Side-chain swaps in a nanobody directed at a DUF1653 protein

The starting design was a 125-residue nanobody (VHH) modelled against a DUF1653 domain-containing protein from Faecalibaculum rodentium.

Target sequence: MSCIGFDTLHIGGQYRHFKGDVYTVIGAANDVDDMNSPLVVYMDASGILWARRLSDFMSEVDREKYPDADQDTRFKYIGERVEAV

Starting design: QVQLVESGGGSVQAGGSLRLSCAASGKTSGVYYVGWFRQAPGKEREGVAALLIVLRRPYYADSVKGRFTVSLDNAKNTVYLQMNSLKPEDTALYYCAASKSITPDSLSPGEYDYWGQGTQVTVSA

Co-folded model of the target and the binder:
Amino acid sequence: MSCIGFDTLHIGGQYRHFKGDVYTVIGAANDVDDMNSPLVVYMDASGILWARRLSDFMSEVDREKYPDADQDTRFKYIGERVEAV
Amino acid sequence: QVQLVESGGGSVQAGGSLRLSCAASGKTSGVYYVGWFRQAPGKEREGVAALLIVLRRPYYADSVKGRFTVSLDNAKNTVYLQMNSLKPEDTALYYCAASKSITPDSLSPGEYDYWGQGTQVTVSA
């Protein structure tokens, strides 16, 4: 049983960027100037929000530039956010 | 390659319900949309409902809003079309389709690359 299921965005989930940093996906946003290309809004460890096109967020790592990356996708879902004490 | 197999079609009286299934297999990574389309004899194929899979965002033709619901069971690689309050004008051959591109018109058949063979829905008065 290999590759099962469609790719889905886990809103509220944690994602590891292939360079190591971890982000929390806050949600998706419409771009009023390009309604056909929604943005993923995500938050870094410092609380700063970032936005990236959905197609880019879900895309694969450029293996020509980063042949040693430990994951195939630019962002990899690693679980739901866990509340720290 | 994505393979799509529809099921759940049949005959029902007006006011009844049916649930169509679209079972996907093969390389489903990168699929952005799964859409439902229908074609009645002598008419052009038209979009009924679609699901932006990544966001689980549904889209519906005006003629089916409030009656039809599209959903995903990702554990089963299956997209459903729940059809309630069926009318004789819903009679058609129903197809599911998939697209690996973000599309400006999720209900346009021309935006879809992979197609099932269809399942017949017949609604009698």
């Amino acid at each position: 049983m290999s590759c099962i299921g469609f790719d889905t965005l886990h809103i509220g989930g944690q994602y590891r960027h292939f360079k190591g940093d971890v982000y929390t996906v806050i949600g998706a946003a419409n771009d009023v100037d390009d309604m056909n290309s929604p943005l993923v809004v995500y938050m870094d460890a410092s609380g700063i929000l970032w936005a990236r096109r959905l197609s880019d967020f879900m895309s694969e790592v450029d293996r020509e530039k980063y042949p040693d990356a430990d994951q195939d996708t630019r962002f990899k879902y690693i679980g739901e956010r866990v509340e720290a004490v | 390659q994505v393979q799509l197999v529809e099921s759940g079609g049949g005959s029902v009286q007006a006011g009844g319900s049916l649930r169509l299934s679209c079972a996907a297999s093969g390389k489903t990574s990168g699929v952005y949309y799964v859409g439902w389309f229908r074609q009645a004899p002598g008419k052009e194929r038209e979009g009924v409902a679609a699901l932006l899979i990544v966001l689980r965002r549904p889209y519906y033709a005006d003629s089916v809003k409030g009656r039809f619901t599209v959903s995903l069971d990702n554990a089963k690689n299956t997209v459903y079309l729940q059809m309630n309050s069926l009318k004789p004008e819903d009679t058609a051959l129903y197809y599911c389709a998939a697209s690996k591109s973000i599309t400006p018109d999720s209900l346009s058949p021309g935006e879809y690359d992979y197609w099932g063979q269809g399942t017949q829905v017949t609604v009698s008065a």

Residues are numbered sequentially along each chain, not by an antibody scheme. All structures and outcomes here are predictions, with no affinity measurements behind them.

The nanobody gathered A24, T28, V31, V34, I53, L72 and N74 around target F6, in a loop near the N-terminus. Binder T28, G30 and N74 hydrogen-bonded to this loop at target G5, D7 and F6, respectively. In CDR2, V54 made a backbone-to-backbone hydrogen bond with target L9, L55 lay against a hydrophobic patch, and R57 hydrogen-bonded to target N30. Binder Y32 and I102 rested on the helical target residues L54 and S55. Each mutant was compared with the parent sequence, meaning the best design at that point.

1. When introduced into this binder, P104R had no appreciable effect on predicted binding. The CDR3 proline only grazed target N36, as did the arginine, so little seemed to be at stake there. Binder I102 lost its contact with target L54 without evident cost. The parent sequence was retained.

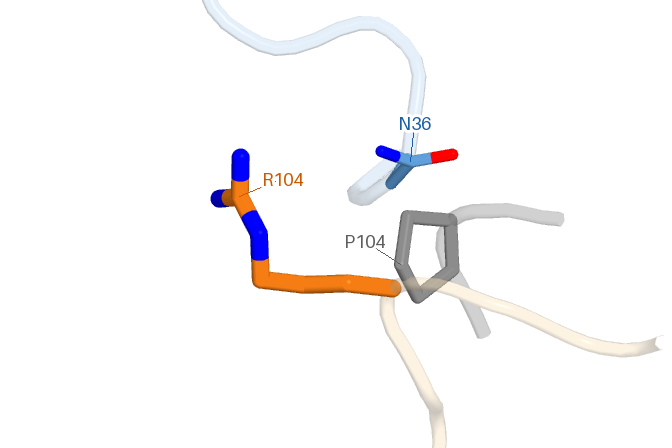
P104R near target N36, with the old side chain in gray, the new one in orange and target residues in blue. Only one of the repeated predictions is pictured each time, with dashes for its possible hydrogen bonds; some don't hold up in repeat predictions, and the text doesn't count them.

2. Computationally, the I53P/L55G mutant bound far less favorably than the parent sequence and was discarded. Binder I53 had packed on target F6, and binder L55 on target L9, A28, P38 and L54. The mutant could not be placed reliably. Glycine removes a hydrophobic side chain and proline restricts the backbone, so either swap could have been responsible.

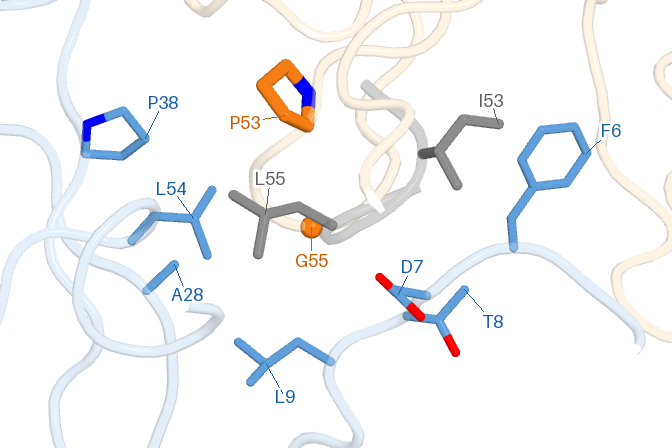
I53P/L55G laid onto the parent's pose, with target F6, L9, A28, P38 and L54.

3. The G30R/I53F mutation compromised predicted affinity and was set aside. Binder G30 in CDR1 had hydrogen-bonded through its backbone to target D7, while I53 helped enclose target F6. No dependable pose emerged. Both swaps added bulk beside the same target loop, which may have crowded it.

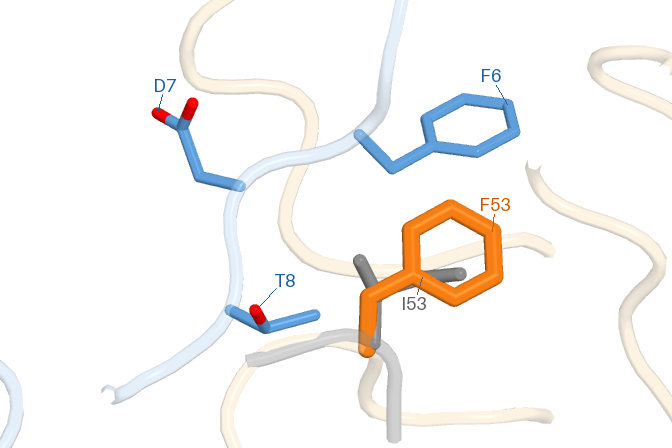
I53F beside target F6, D7 and T8.

4. Given V54I/P104T, the model expected diminished binding, and the parent sequence stayed. Like valine, binder I54 packed on target T8, L9, L54 and M58 and kept the backbone bond to L9; it also reached target D7. Binder T104 gave up the proline's slight touch on target N36. These small changes did not explain the decline.

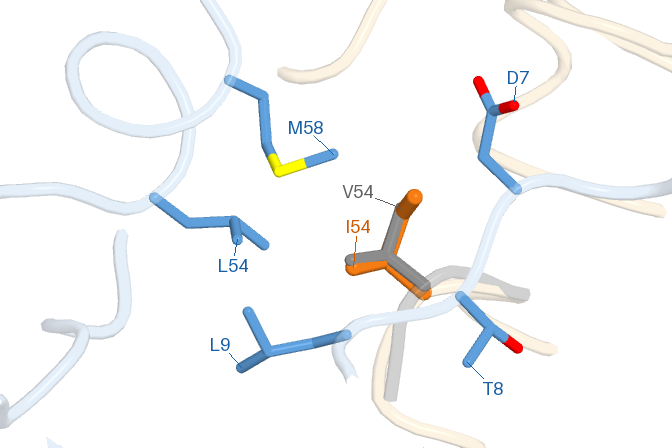
V54I among target D7, T8, L9, L54 and M58.

5. The modelled interaction between the target and the R56F mutant was essentially unaffected. The CDR2 arginine had only brushed target T8, whereas the phenylalanine packed against it. An aromatic ring on this small, partly polar residue apparently offered little, and the swap was not kept.

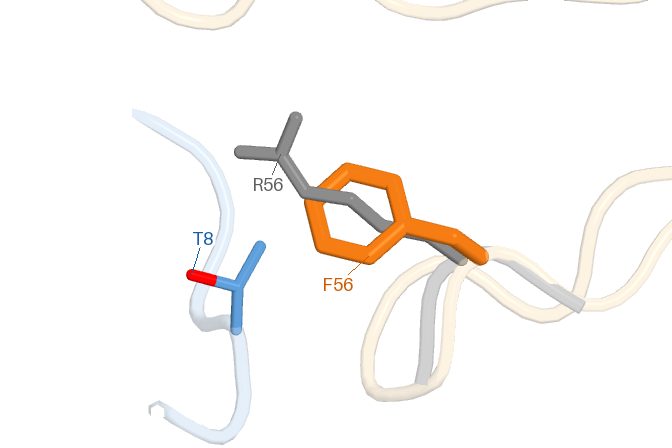
R56F next to target T8.

6. In terms of predicted binding, S29T/R56K was neither a gain nor a loss. Binder S29 in CDR1 had skimmed target D7, and threonine packed on target I4 instead. Binder K56 settled against target T8, and Y32 gained a hydrogen bond to the backbone of target S55. Despite these added contacts, the parent sequence remained in place.

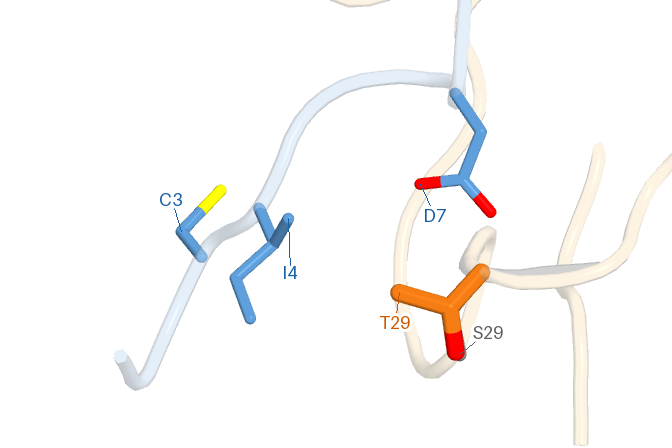
S29T with target C3, I4 and D7.

7. Introducing R56G/K100T left computed binding about where it was, and neither swap was adopted. Glycine gave up the faint contact of binder R56 with target T8, and CDR3 position 100 made no lasting contact as lysine or threonine. Neither positive charge seemed necessary in this parent.

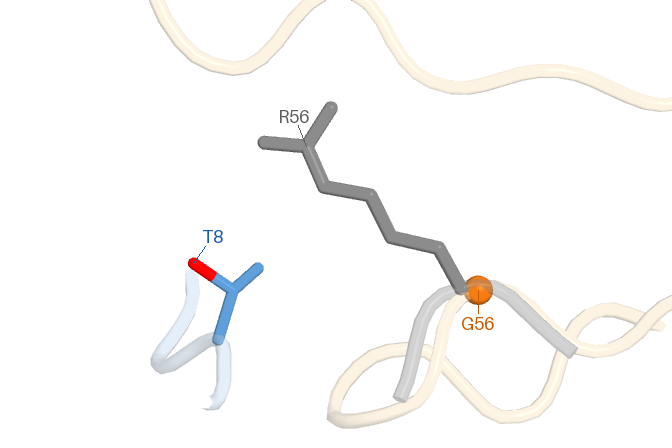
R56G near target T8.

8. Computationally, the binder carrying V54I alone bound comparably to the parent sequence, which was kept. The isoleucine again preserved valine's contacts and added target D7, while binder R56 gained a hydrogen bond to the backbone of that residue. Since the extra carbon was tolerated, the decline in mutant 4 probably came from P104T or from the combination.

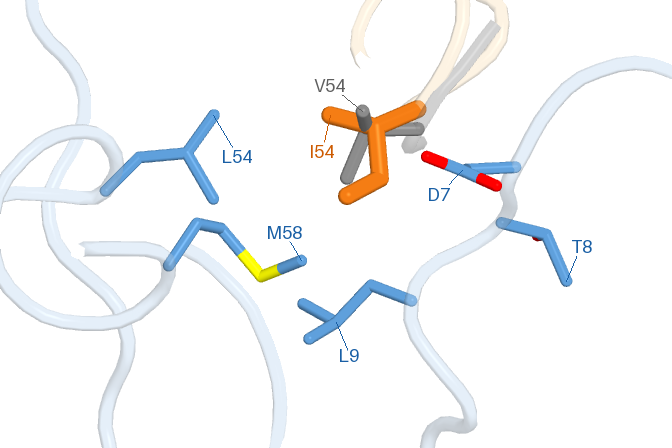
V54I as a single swap, with target D7, T8, L9, L54 and M58.

9. The V54W/L55F mutation lowered predicted affinity and was dropped. In the parent sequence, these adjacent CDR2 residues had together covered target T8, L9, A28, P38, L54 and M58. The mutant's placement was uncertain. Two aromatic side chains may have been too much for a surface that accommodated aliphatic ones, though their effects could not be separated.

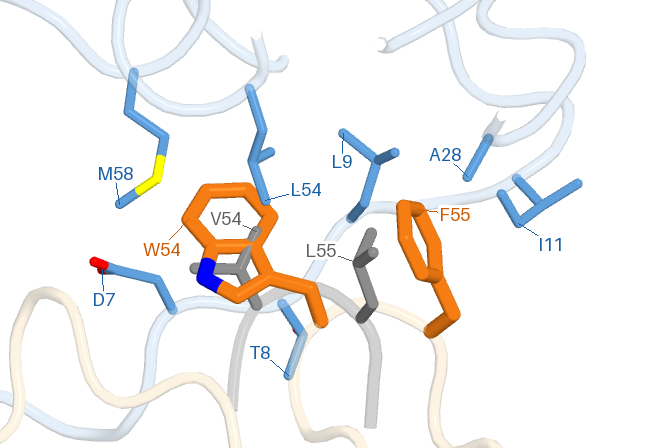
V54W/L55F with target T8, L9, A28, L54 and M58.

10. With V31T/L55F, binding was expected to weaken, and the parent sequence stood. Binder V31 had packed on target F6, and L55 on the patch around target L9 and P38. Again there was no trustworthy pose. Threonine would put a hydroxyl beside a nonpolar ring, and L55F had now appeared in two poorer mutants, so both swaps were suspect.

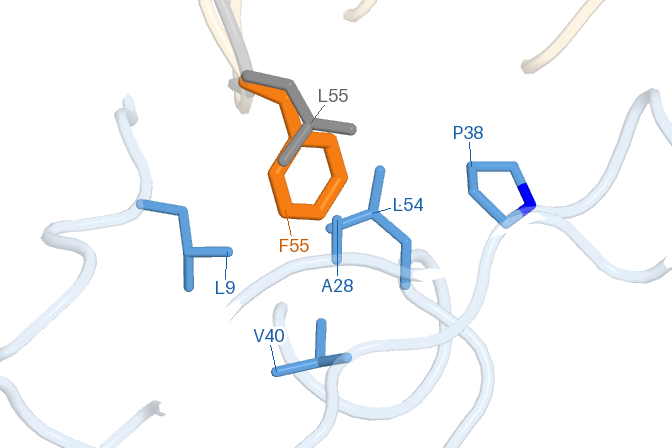
L55F laid onto the parent's pose, with target L9, A28, P38, V40 and L54.

11. The predicted interaction benefited greatly from V54P, and this mutant became the parent sequence. Binder P54 kept the backbone bond to target L9 and the packing on target L54, but not valine's packing on target T8, L9 and M58. Elsewhere, binder Y32 bonded to the backbone of target S55, and I102 left target L54. The contacts alone did not account for so large a gain. Proline has no amide hydrogen, so its bond must have used the carbonyl, and its ring may have held CDR2 in a shape suited to that pairing.

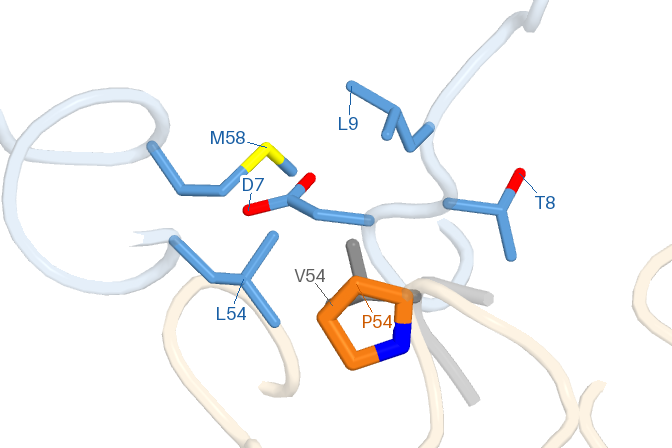
V54P with target D7, T8, L9, L54 and M58.

12. For predicted binding, L52P was a large step backward and was not carried forward. In the new parent sequence, binder L52 in CDR2 packed on target L54; proline made no steady contact. Binder Y32 lost target M58, L55 lost target P38, and R57 lost its bond to target N30. New packing of binder I53 on target T8 and I102 on target S55 did not compensate. Such scattered changes suggested that proline here distorted the loop.

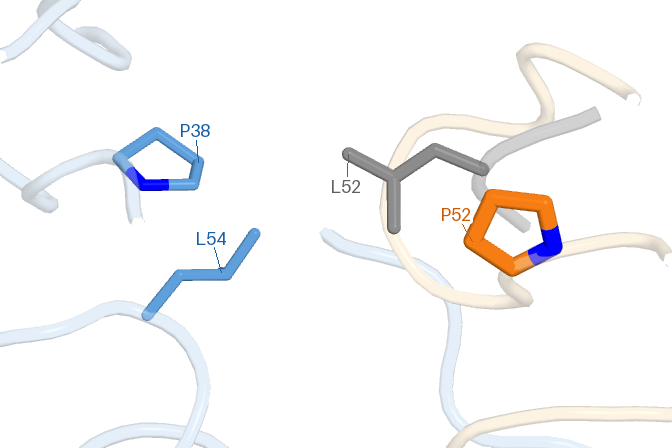
L52P near target P38 and L54.

13. When introduced into this binder, R56T impaired predicted binding and was rejected. In the current parent sequence, binder R56 packed on target T8, which the shorter threonine scarcely reached. Even glycine had been tolerated here earlier, so the arginine may have become useful only after V54P. Alternatively, threonine's branched side chain may have suited the loop poorly.

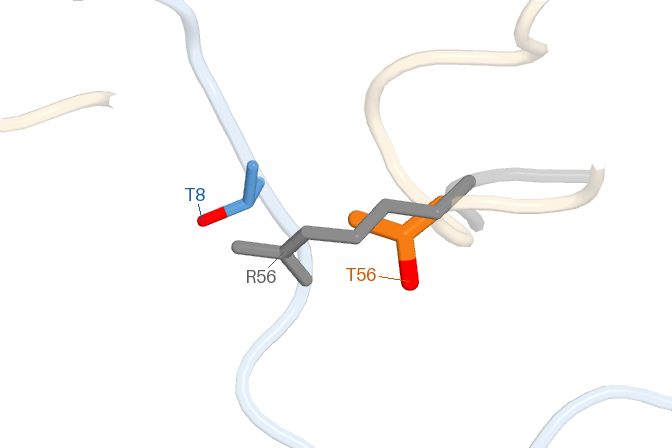
R56T beside target T8.

14. The binder carrying I102R was computed to bind about as well as the parent sequence, which was unchanged. In CDR3, the isoleucine had come to rest on target S37, and arginine packed on target S55 instead. Binder S29 gained a hydrogen bond to target E60, and Y32 packed on target L54. Position 102 did not appear to require a hydrophobic residue.

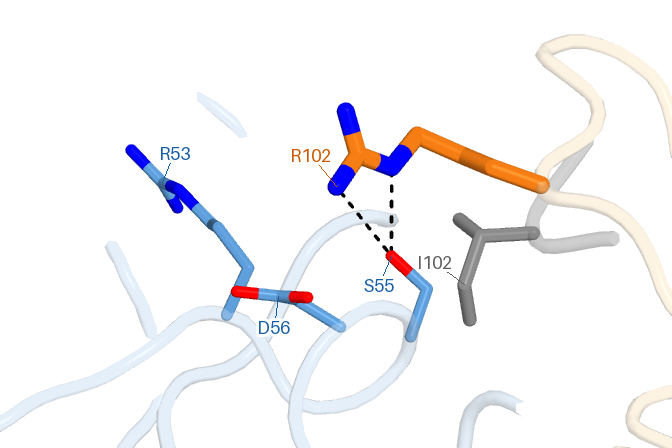
I102R with target R53, S55 and D56, the old binder laid onto the new pose.

15. The S99L/I102A mutation boosted predicted affinity, and this mutant became the parent sequence. Binder position 99 in CDR3 had no stable target contact before or after, and A102 exchanged packing on target S37 for a glancing touch on target S55. Binder K27 formed a salt bridge with target E60, S29 hydrogen-bonded to the same glutamate, and Y32 packed on target L54. The last two contacts had also accompanied I102R without benefit, making the salt bridge the more distinctive feature. The effect was probably indirect and could not be assigned to either swap alone.

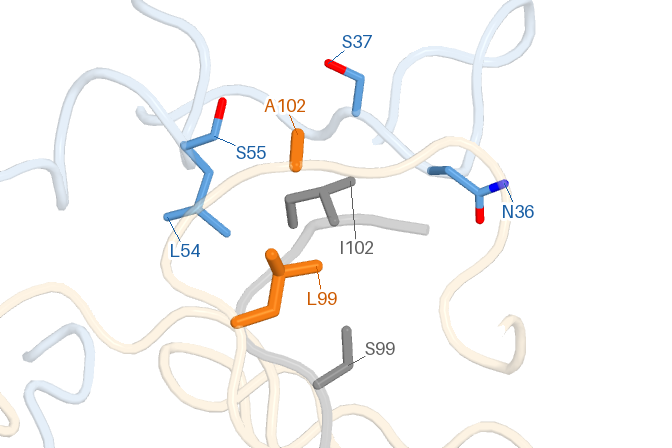
S99L/I102A with target N36, S37, L54 and S55.

16. Given S29F, the model expected poorer binding, so the serine stayed. Phenylalanine replaced the hydrogen bond to target E60 with packing on target E60, D72 and T73. The binder also lost the K27 salt bridge, the G30 bond to target D7 and an N77 bond to the backbone of target I4. A bulky ring seemed a poor match for this acidic, polar surface and may have displaced its neighbours.

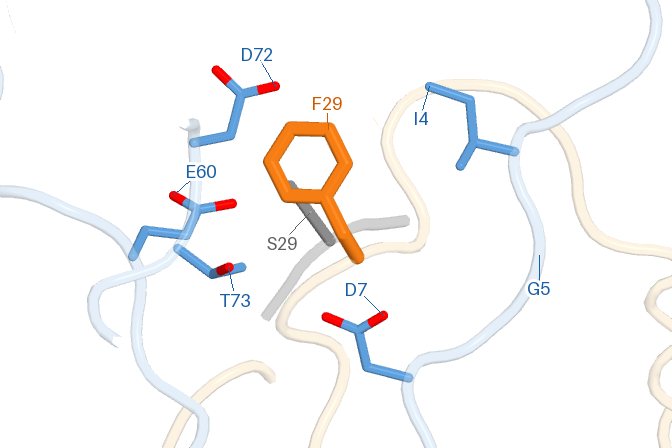
S29F with target I4, D7, E60, D72 and T73.

17. The modelled interaction suffered severely with I53F/P54N, which was discarded. Binder I53 had packed on target F6, while P54 bonded to the backbone of target L9 and, in this parent, packed on target L54 and M58. No credible pose was found. Asparagine would remove the ring's constraint and bring a polar group to a nonpolar site, while phenylalanine might crowd target F6; either could have contributed.

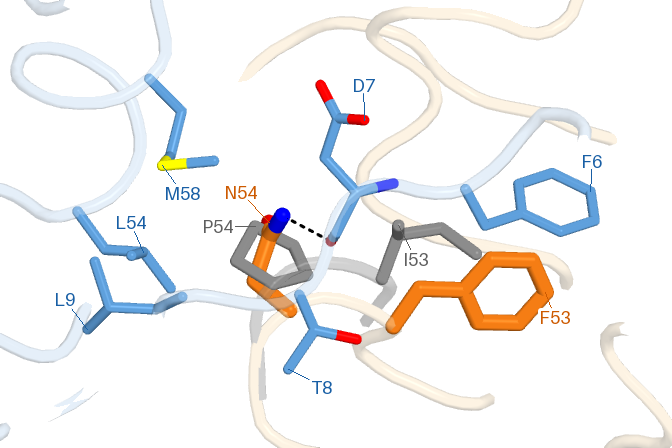
I53F/P54N with target F6, L9, L54 and M58.

The best design overall was mutant 15, carrying V54P/S99L/I102A. It was predicted to bind far better than the starting design, and its interface was modelled with confidence.

Final design: QVQLVESGGGSVQAGGSLRLSCAASGKTSGVYYVGWFRQAPGKEREGVAALLIPLRRPYYADSVKGRFTVSLDNAKNTVYLQMNSLKPEDTALYYCAALKSATPDSLSPGEYDYWGQGTQVTVSA

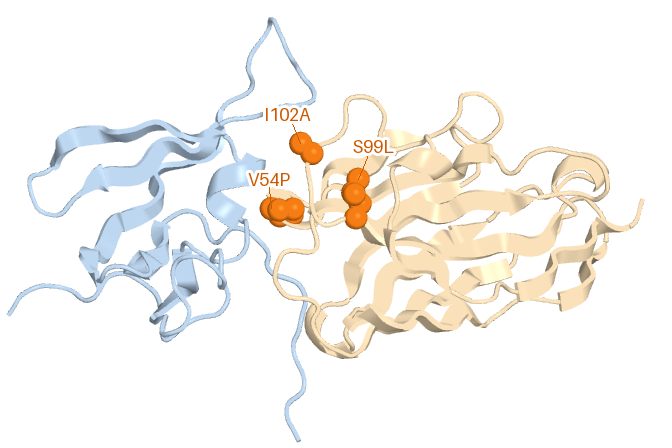
The final complex, with the target in pale blue, the binder in pale orange and the side chains changed from the start as orange spheres.

For this target, the predictions favored a largely aliphatic enclosure for target F6, built from binder A24, T28, V31, V34, I53, L72, N74 and V79, with hydrogen bonds to the surrounding target loop. In CDR2, they favored proline at 54, paired with the backbone of target L9, and retained leucines at 52 and 55 and arginines at 56 and 57. Binder Y32 covered target L54, S55 and M58. Target E60 was met by positive or small polar side chains: binder K27, K100 and S29. In CDR3, L99 and A102 were favored as a pair.

The swaps to avoid, by the same predictions, were proline at binder position 52, phenylalanine at 29 and threonine at 56. Every mutant with an aromatic residue at 53, 54 or 55 also fared worse, although each carried a second swap. Additional contacts alone were a poor guide to predicted binding.